Client: The target is a bacterial lipoyl-binding domain-containing protein: MKNIRNFNIRTDLWYETGDGFWLDVHGNTARIGMSPLVQETTGSFVAINLNKEATPLARGESFGSLEAEKHVGHLKAPVSGKIVTVNPKVLENPRLINTDPYGKGWLVEIEMNRFEEEKQNLLKGEVEVTAWFESEIAKYEDKGWIAES

The starting nanobody is: EVQLVESGGGVVQPGGSLRLSCAASGFTYPINVMYWYRQAAGIERELIASILSSGSALYVDSVKGRFTISRDNSENTMYLQMNSLRAEDTGLYYCAALSSDPSSTPPGFSLKYWGQGTLVTVSS

Modelled complex:
Amino acid sequence: MKNIRNFNIRTDLWYETGDGFWLDVHGNTARIGMSPLVQETTGSFVAINLNKEATPLARGESFGSLEAEKHVGHLKAPVSGKIVTVNPKVLENPRLINTDPYGKGWLVEIEMNRFEEEKQNLLKGEVEVTAWFESEIAKYEDKGWIAES
Amino acid sequence: EVQLVESGGGVVQPGGSLRLSCAASGFTYPINVMYWYRQAAGIERELIASILSSGSALYVDSVKGRFTISRDNSENTMYLQMNSLRAEDTGLYYCAALSSDPSSTPPGFSLKYWGQGTLVTVSS
Repeated sequence: MKNIRNFNIRTDLWYETGDGFWLDVHGNTARIGMSPLVQETTGSFVAINLNKEATPLARGESFGSLEAEKHVGHLKAPVSGKIVTVNPKVLENPRLINTDPYGKGWLVEIEMNRFEEEKQNLLKGEVEVTAWFESEIAKYEDKGWIAES
Repeated sequence: EVQLVESGGGVVQPGGSLRLSCAASGFTYPINVMYWYRQAAGIERELIASILSSGSALYVDSVKGRFTISRDNSENTMYLQMNSLRAEDTGLYYCAALSSDPSSTPPGFSLKYWGQGTLVTVSS
């Protein structure tokens, strides 16, 4: 866990930079959640729908939807594979994504089938992740979406 | 068309120096972060340095004090000054960039782009 401009960021995870997902990879399985920066740019989440276990996914394909106050967005798969677990707690309480993004706020676990090819689309490593988060936070501070530190 | 083009690779003796360039073209939106990676034969591609548009830079331990990353925002070009080169620095050197539309609502995150690589060989 590293503090970057007042955000606590796990720099030991993989990240998908297009939609702000973290991936906790163990073997061929990844646990997927949303980074803490998402809550600052979207506000509180009010509803989530997730595809069921055993659903096959291609990278970029929707595996669910997430609603904030004024917006609904599709959750695009960061990696190809099959959903093997869906978090029942986040289905009951989407606010866990906001309050505990690396803990109870995880979304799905995917058994990946193309990770060796697809990992180049992700960031991994303290330097890579730190630079990305600093850039993203500064961008949103400049636009007034989050408070400057 | 978005392009990242690396140049400046070559053959150098141990202890020598090289300066790599990565010229970016075709980007509609600002480039938020630029990276240098390297890939030796039989090894996965590894990050070596990053630089923000502000000029703030980070390095991995294996190159600290030997390599300096810089960027010229007016020419949209990144550089890597490599000094005190060692045999283990041999490999293909790639640049990568993150760029995003600053005006999207809700704001989007960054798309990642890759260059084609330039070869650095350190041999006696």

Consultant: Every structure and outcome here reflects a computed prediction of the interface, with nothing measured in a lab.

Client: Numbering each chain sequentially, nanobody Gly108 in CDR3 makes a backbone hydrogen bond to target Tyr140. What does G108Y do?

Consultant: Predicted binding is far weaker, and the variant has no reliable pose. The loop probably needs glycine's small size or flexibility.

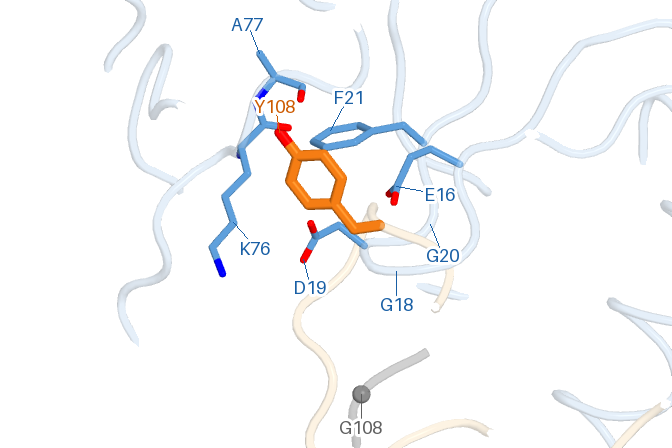
G108Y is overlaid on the starting pose, with the old residue gray, the new one orange and target residues, including Asp19 and Phe21, blue. Each close-up shows one of several predicted models, with close polar atoms joined by dashes; only those that persist from model to model count as bonds in the text.

Client: Our Ser110 hydrogen-bonds to target Thr17, Gly18 and Glu136. What about S110T?

Consultant: Predicted affinity is essentially unchanged. Threonine keeps those partners, and its extra methyl seems to add little in this loop. The starting design remains the reference for comparison.

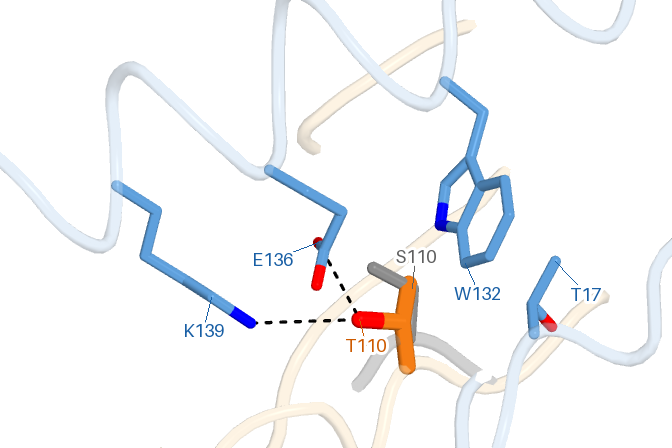
S110T is shown with target Thr17, Trp132 and Glu136.

Client: Our Ser50, in CDR2, only grazes target Val127 and Ala131. How does S50M fare?

Consultant: It is expected to reduce affinity sharply. No dependable pose emerges, perhaps because methionine is too long for the available gap.

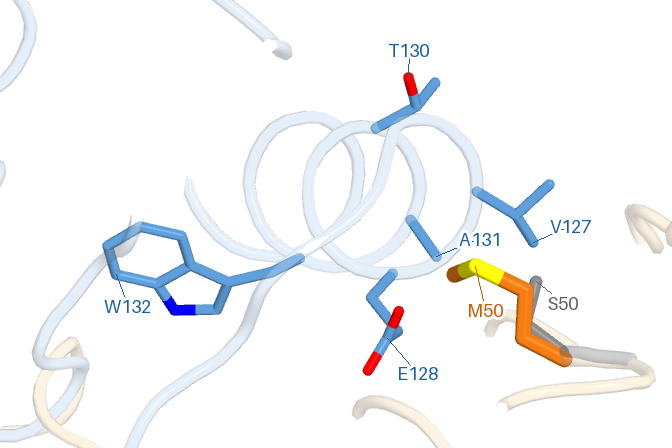
S50M is overlaid on the reference pose near target Val127 and Ala131.

Client: And V33M? Our Val33, in CDR1, rests against target Ala131.

Consultant: Predicted affinity decreases steeply. The nanobody's placement becomes uncertain, but a longer side chain may crowd the helix carrying Ala131.

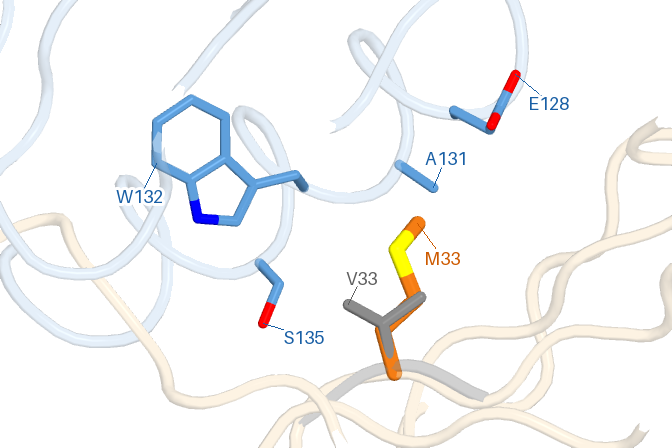
V33M is overlaid on the reference pose near target Ala131 and Trp132.

Client: Our Pro106, in CDR3, touches target His71. What happens with P106R?

Consultant: Predicted binding stays about level, so proline remains. Arginine forms a salt bridge with target Asp19, a gain possibly offset by losing proline's rigidity.

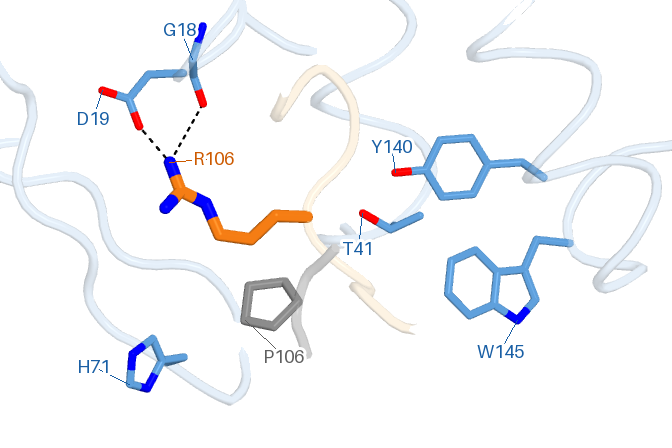
P106R appears with target Asp19, Thr41 and His71.

Client: Our Leu111, also in CDR3, has no consistent target contact. What does L111R do?

Consultant: It is predicted to boost binding, and this variant becomes the reference. Arginine has no consistent partner either, so contacts don't explain the gain. Longer-range attraction to this acidic target is one possibility.

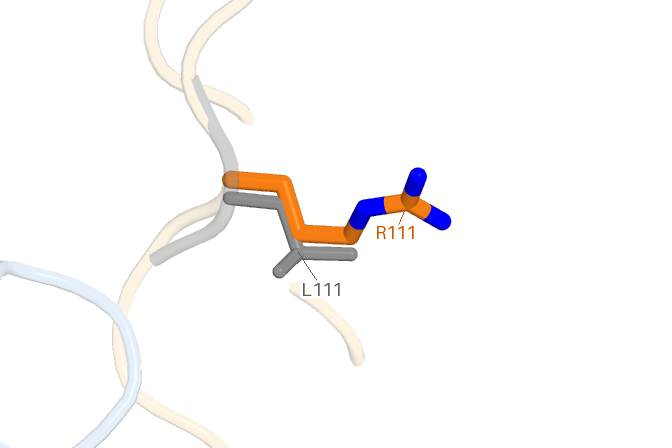
L111R is shown with no target residue near enough to draw.

Client: Our Phe109 lies against target Gly18, Asp19, Gly20, Leu37, Val38, Trp132 and Glu136. What about F109N?

Consultant: Predicted binding is far stronger, so the reference now carries L111R+F109N. Asn109 makes a backbone-to-backbone hydrogen bond with target Gly18, while our Thr105 settles against target Trp145 and our Ser110 against Thr17. Removing the bulky ring may let CDR3 sit more comfortably: a residue can touch many neighbours and still fit poorly.

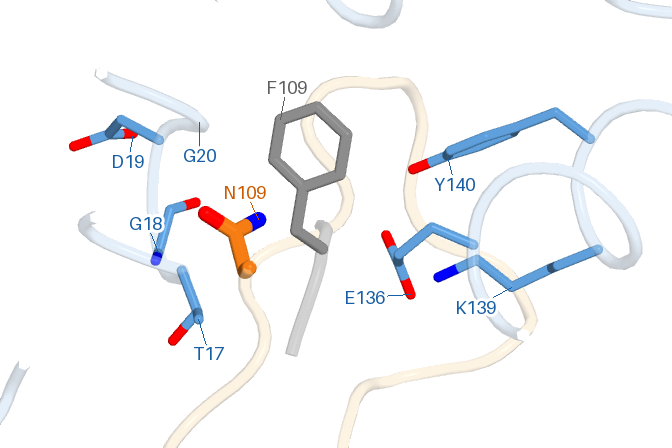
F109N is shown with target Gly18, Asp19 and Glu136.

Client: Back at our Gly108, whose backbone bonds to target Tyr140 in the starting design, how does G108I compare?

Consultant: It is predicted to diminish binding greatly. Isoleucine presses on target Gly20, Trp132 and Glu136, and its backbone bonds to that of Asp19. Together with the tyrosine result, this suggests that bulk here distorts the loop, even when it brings new contacts.

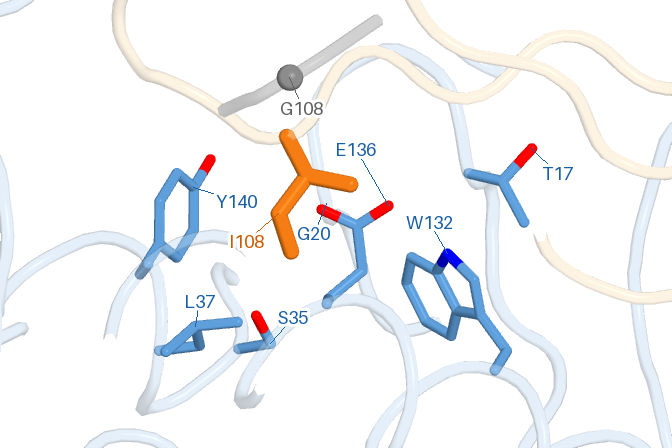
G108I appears among target Gly20, Trp132, Glu136 and Tyr140.

Client: Our Ser100, in CDR3, hydrogen-bonds to target Lys139. What comes of S100D?

Consultant: Predicted affinity hardly moves, and serine stays. Aspartate forms a salt bridge with Lys139 but sits near the target's negative Glu136, and our Pro102 loses its backbone bond to target Lys143. The gains and costs plausibly cancel.

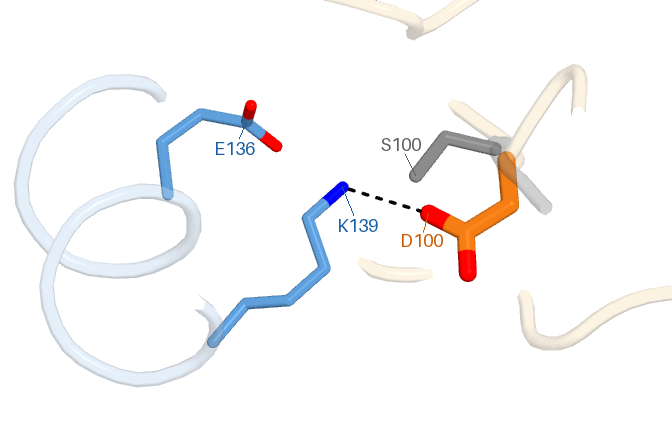
S100D is shown with target Glu136 and Lys139.

Client: What about V33E, where our valine meets target Ala131?

Consultant: Predicted binding is much weaker, with no trustworthy pose. Burying a charge may be costly, but since neutral methionine also fares badly, limited room is the likelier shared cause.

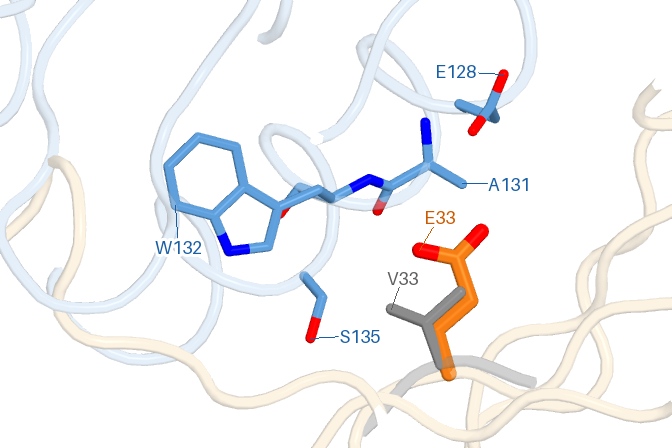
V33E is overlaid on the reference pose near target Glu128 and Ala131.

Client: Our Tyr35, in CDR1, contacts target Leu123 and Glu128 and hydrogen-bonds to the latter's backbone. And Y35W?

Consultant: That change is expected to reduce affinity severely. Tryptophan touches both residues but loses the hydrogen bond, suggesting that tyrosine's hydroxyl and smaller ring suit this spot.

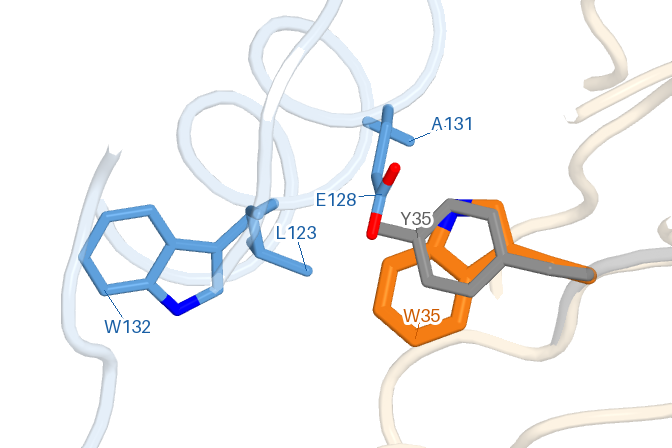
Y35W appears beside target Leu123 and Glu128.

Client: Our Arg111 just brushes target Thr17. What does R111E do?

Consultant: Predicted affinity decreases. Glutamate finds no lasting contact, and its negative charge may be unfavorable near an acidic target.

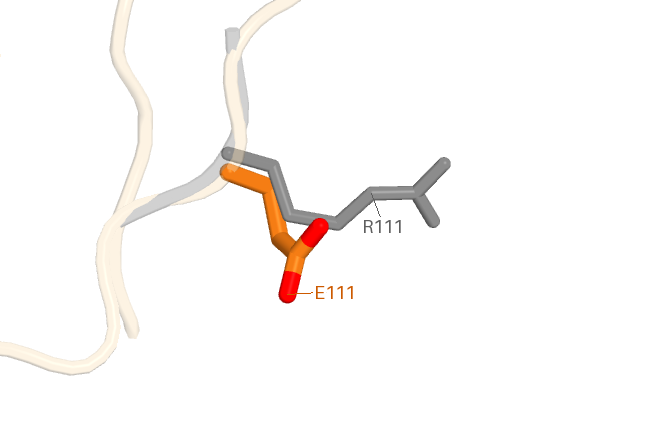
R111E is shown with no target residue in drawing range.

Client: Our Leu58, in CDR2, leans on target Thr130. How does L58Y fare?

Consultant: It is predicted to diminish binding. Tyrosine contacts target Ala131 instead, and although our Lys112 and Trp114 gain contacts with target Gln120, the ring may fit this helix less well than leucine.

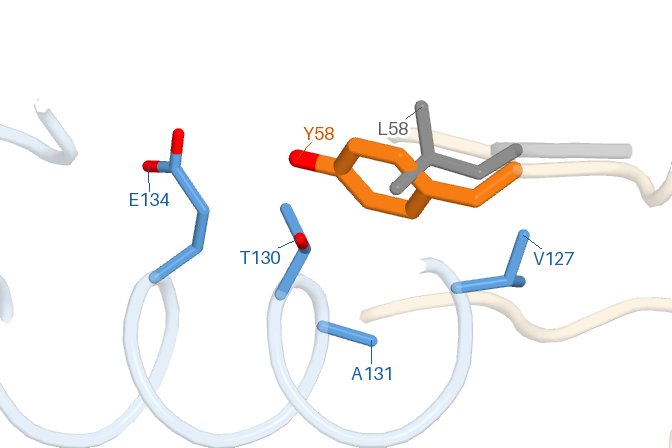
L58Y is shown with target Val127, Thr130 and Ala131.

Client: And R111Y, replacing our arginine that skims target Thr17?

Consultant: Predicted binding is weaker, so arginine stays. Tyrosine makes similarly marginal contact with Thr17. Leucine, glutamate and tyrosine all trail arginine, which is consistent with a benefit from positive charge.

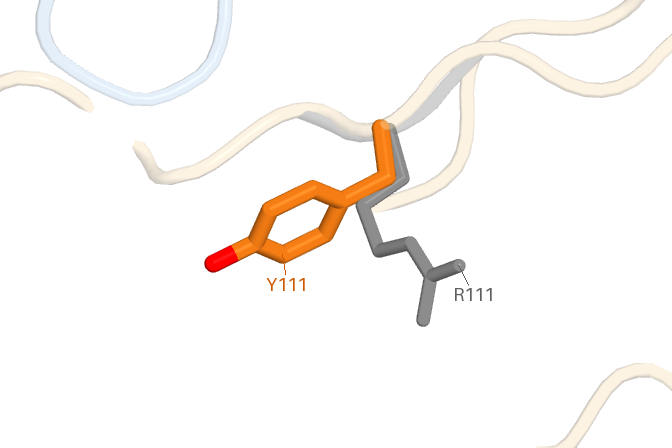
R111Y is pictured with no target residue close enough to include.

Client: In the current reference, our Ser110 touches target Thr17, bonds through its backbone to Thr17 and Gly18, and hydrogen-bonds to Trp132 and Glu136. What does S110T do here?

Consultant: Predicted affinity increases, and the change joins the reference. Threonine keeps the Thr17 and Gly18 contacts but loses the bonds to Trp132 and Glu136. Elsewhere, our Leu98 gains contact with target Leu123, and our Lys112 and Trp114 with target Gln120. The same change is neutral in the starting design, so its value probably depends on the neighbouring Asn109, Arg111 or both.

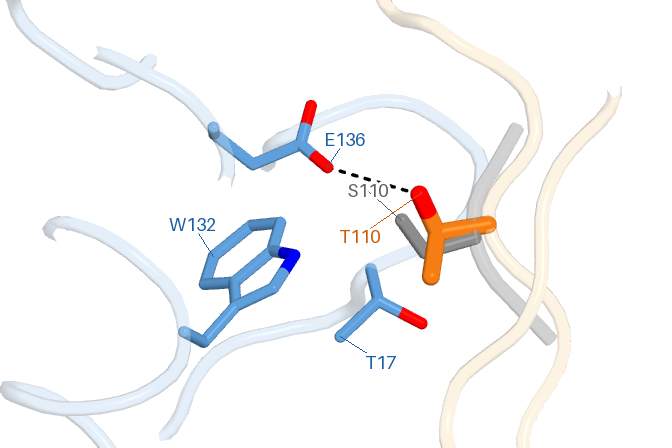
S110T appears beside target Thr17, Trp132 and Glu136.

Client: Our Ser104, in CDR3, lightly touches target Trp145. What about S104E?

Consultant: Predicted binding is much the same, and serine is kept. Glutamate scarcely reaches target Lys143, so this position seems peripheral.

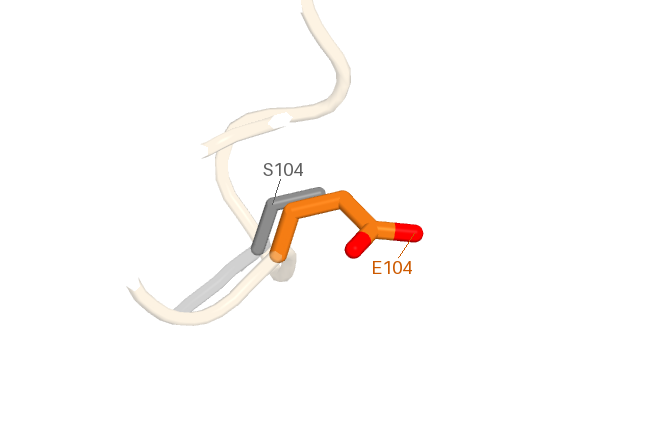
S104E is shown with no target residue near enough to draw.

Client: Which variant comes out best overall?

Consultant: F109N+S110T+L111R, which has a confidently modelled interface and far stronger predicted binding than the start: EVQLVESGGGVVQPGGSLRLSCAASGFTYPINVMYWYRQAAGIERELIASILSSGSALYVDSVKGRFTISRDNSENTMYLQMNSLRAEDTGLYYCAALSSDPSSTPPGNTRKYWGQGTLVTVSS

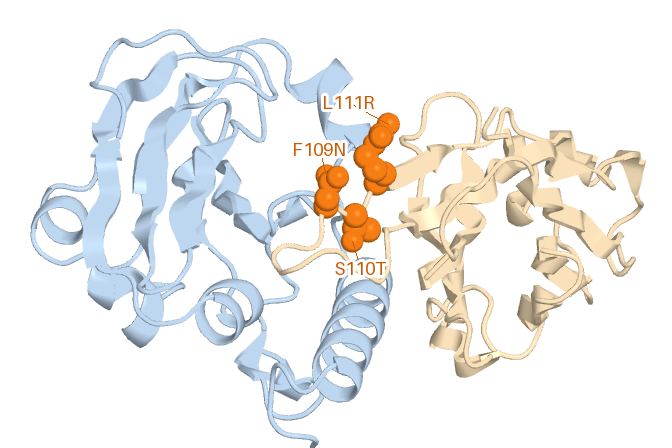
The whole final complex shows the target in pale blue, the nanobody in pale orange and the side chains of F109N+S110T+L111R as orange spheres.

Client: What does this target want from a binder?

Consultant: The predictions favor a close fit along the target helix around Glu128 and Ala131. That means compact side chains at nanobody Val33 and Ser50, leucine over tyrosine at 58, and Tyr35 hydrogen-bonding to the Glu128 backbone. Nanobody Tyr37, Leu47, Leu52 and Leu98 also line this helix, while Lys112 and Trp114 reach target Gln120, though no variant tests those positions.

In CDR3, they favor glycine at 108, followed by the modest polar residues Asn109 and Thr110, whose backbones pair with the target loop at Thr17 and Gly18. Arginine is preferred at 111 despite making little direct contact.

They argue against longer side chains at nanobody positions 33 and 50, tryptophan at 35, bulk at 108, phenylalanine at 109 and loss of the positive charge at 111. An added salt bridge, as at 100 or 106, is not by itself expected to enhance affinity.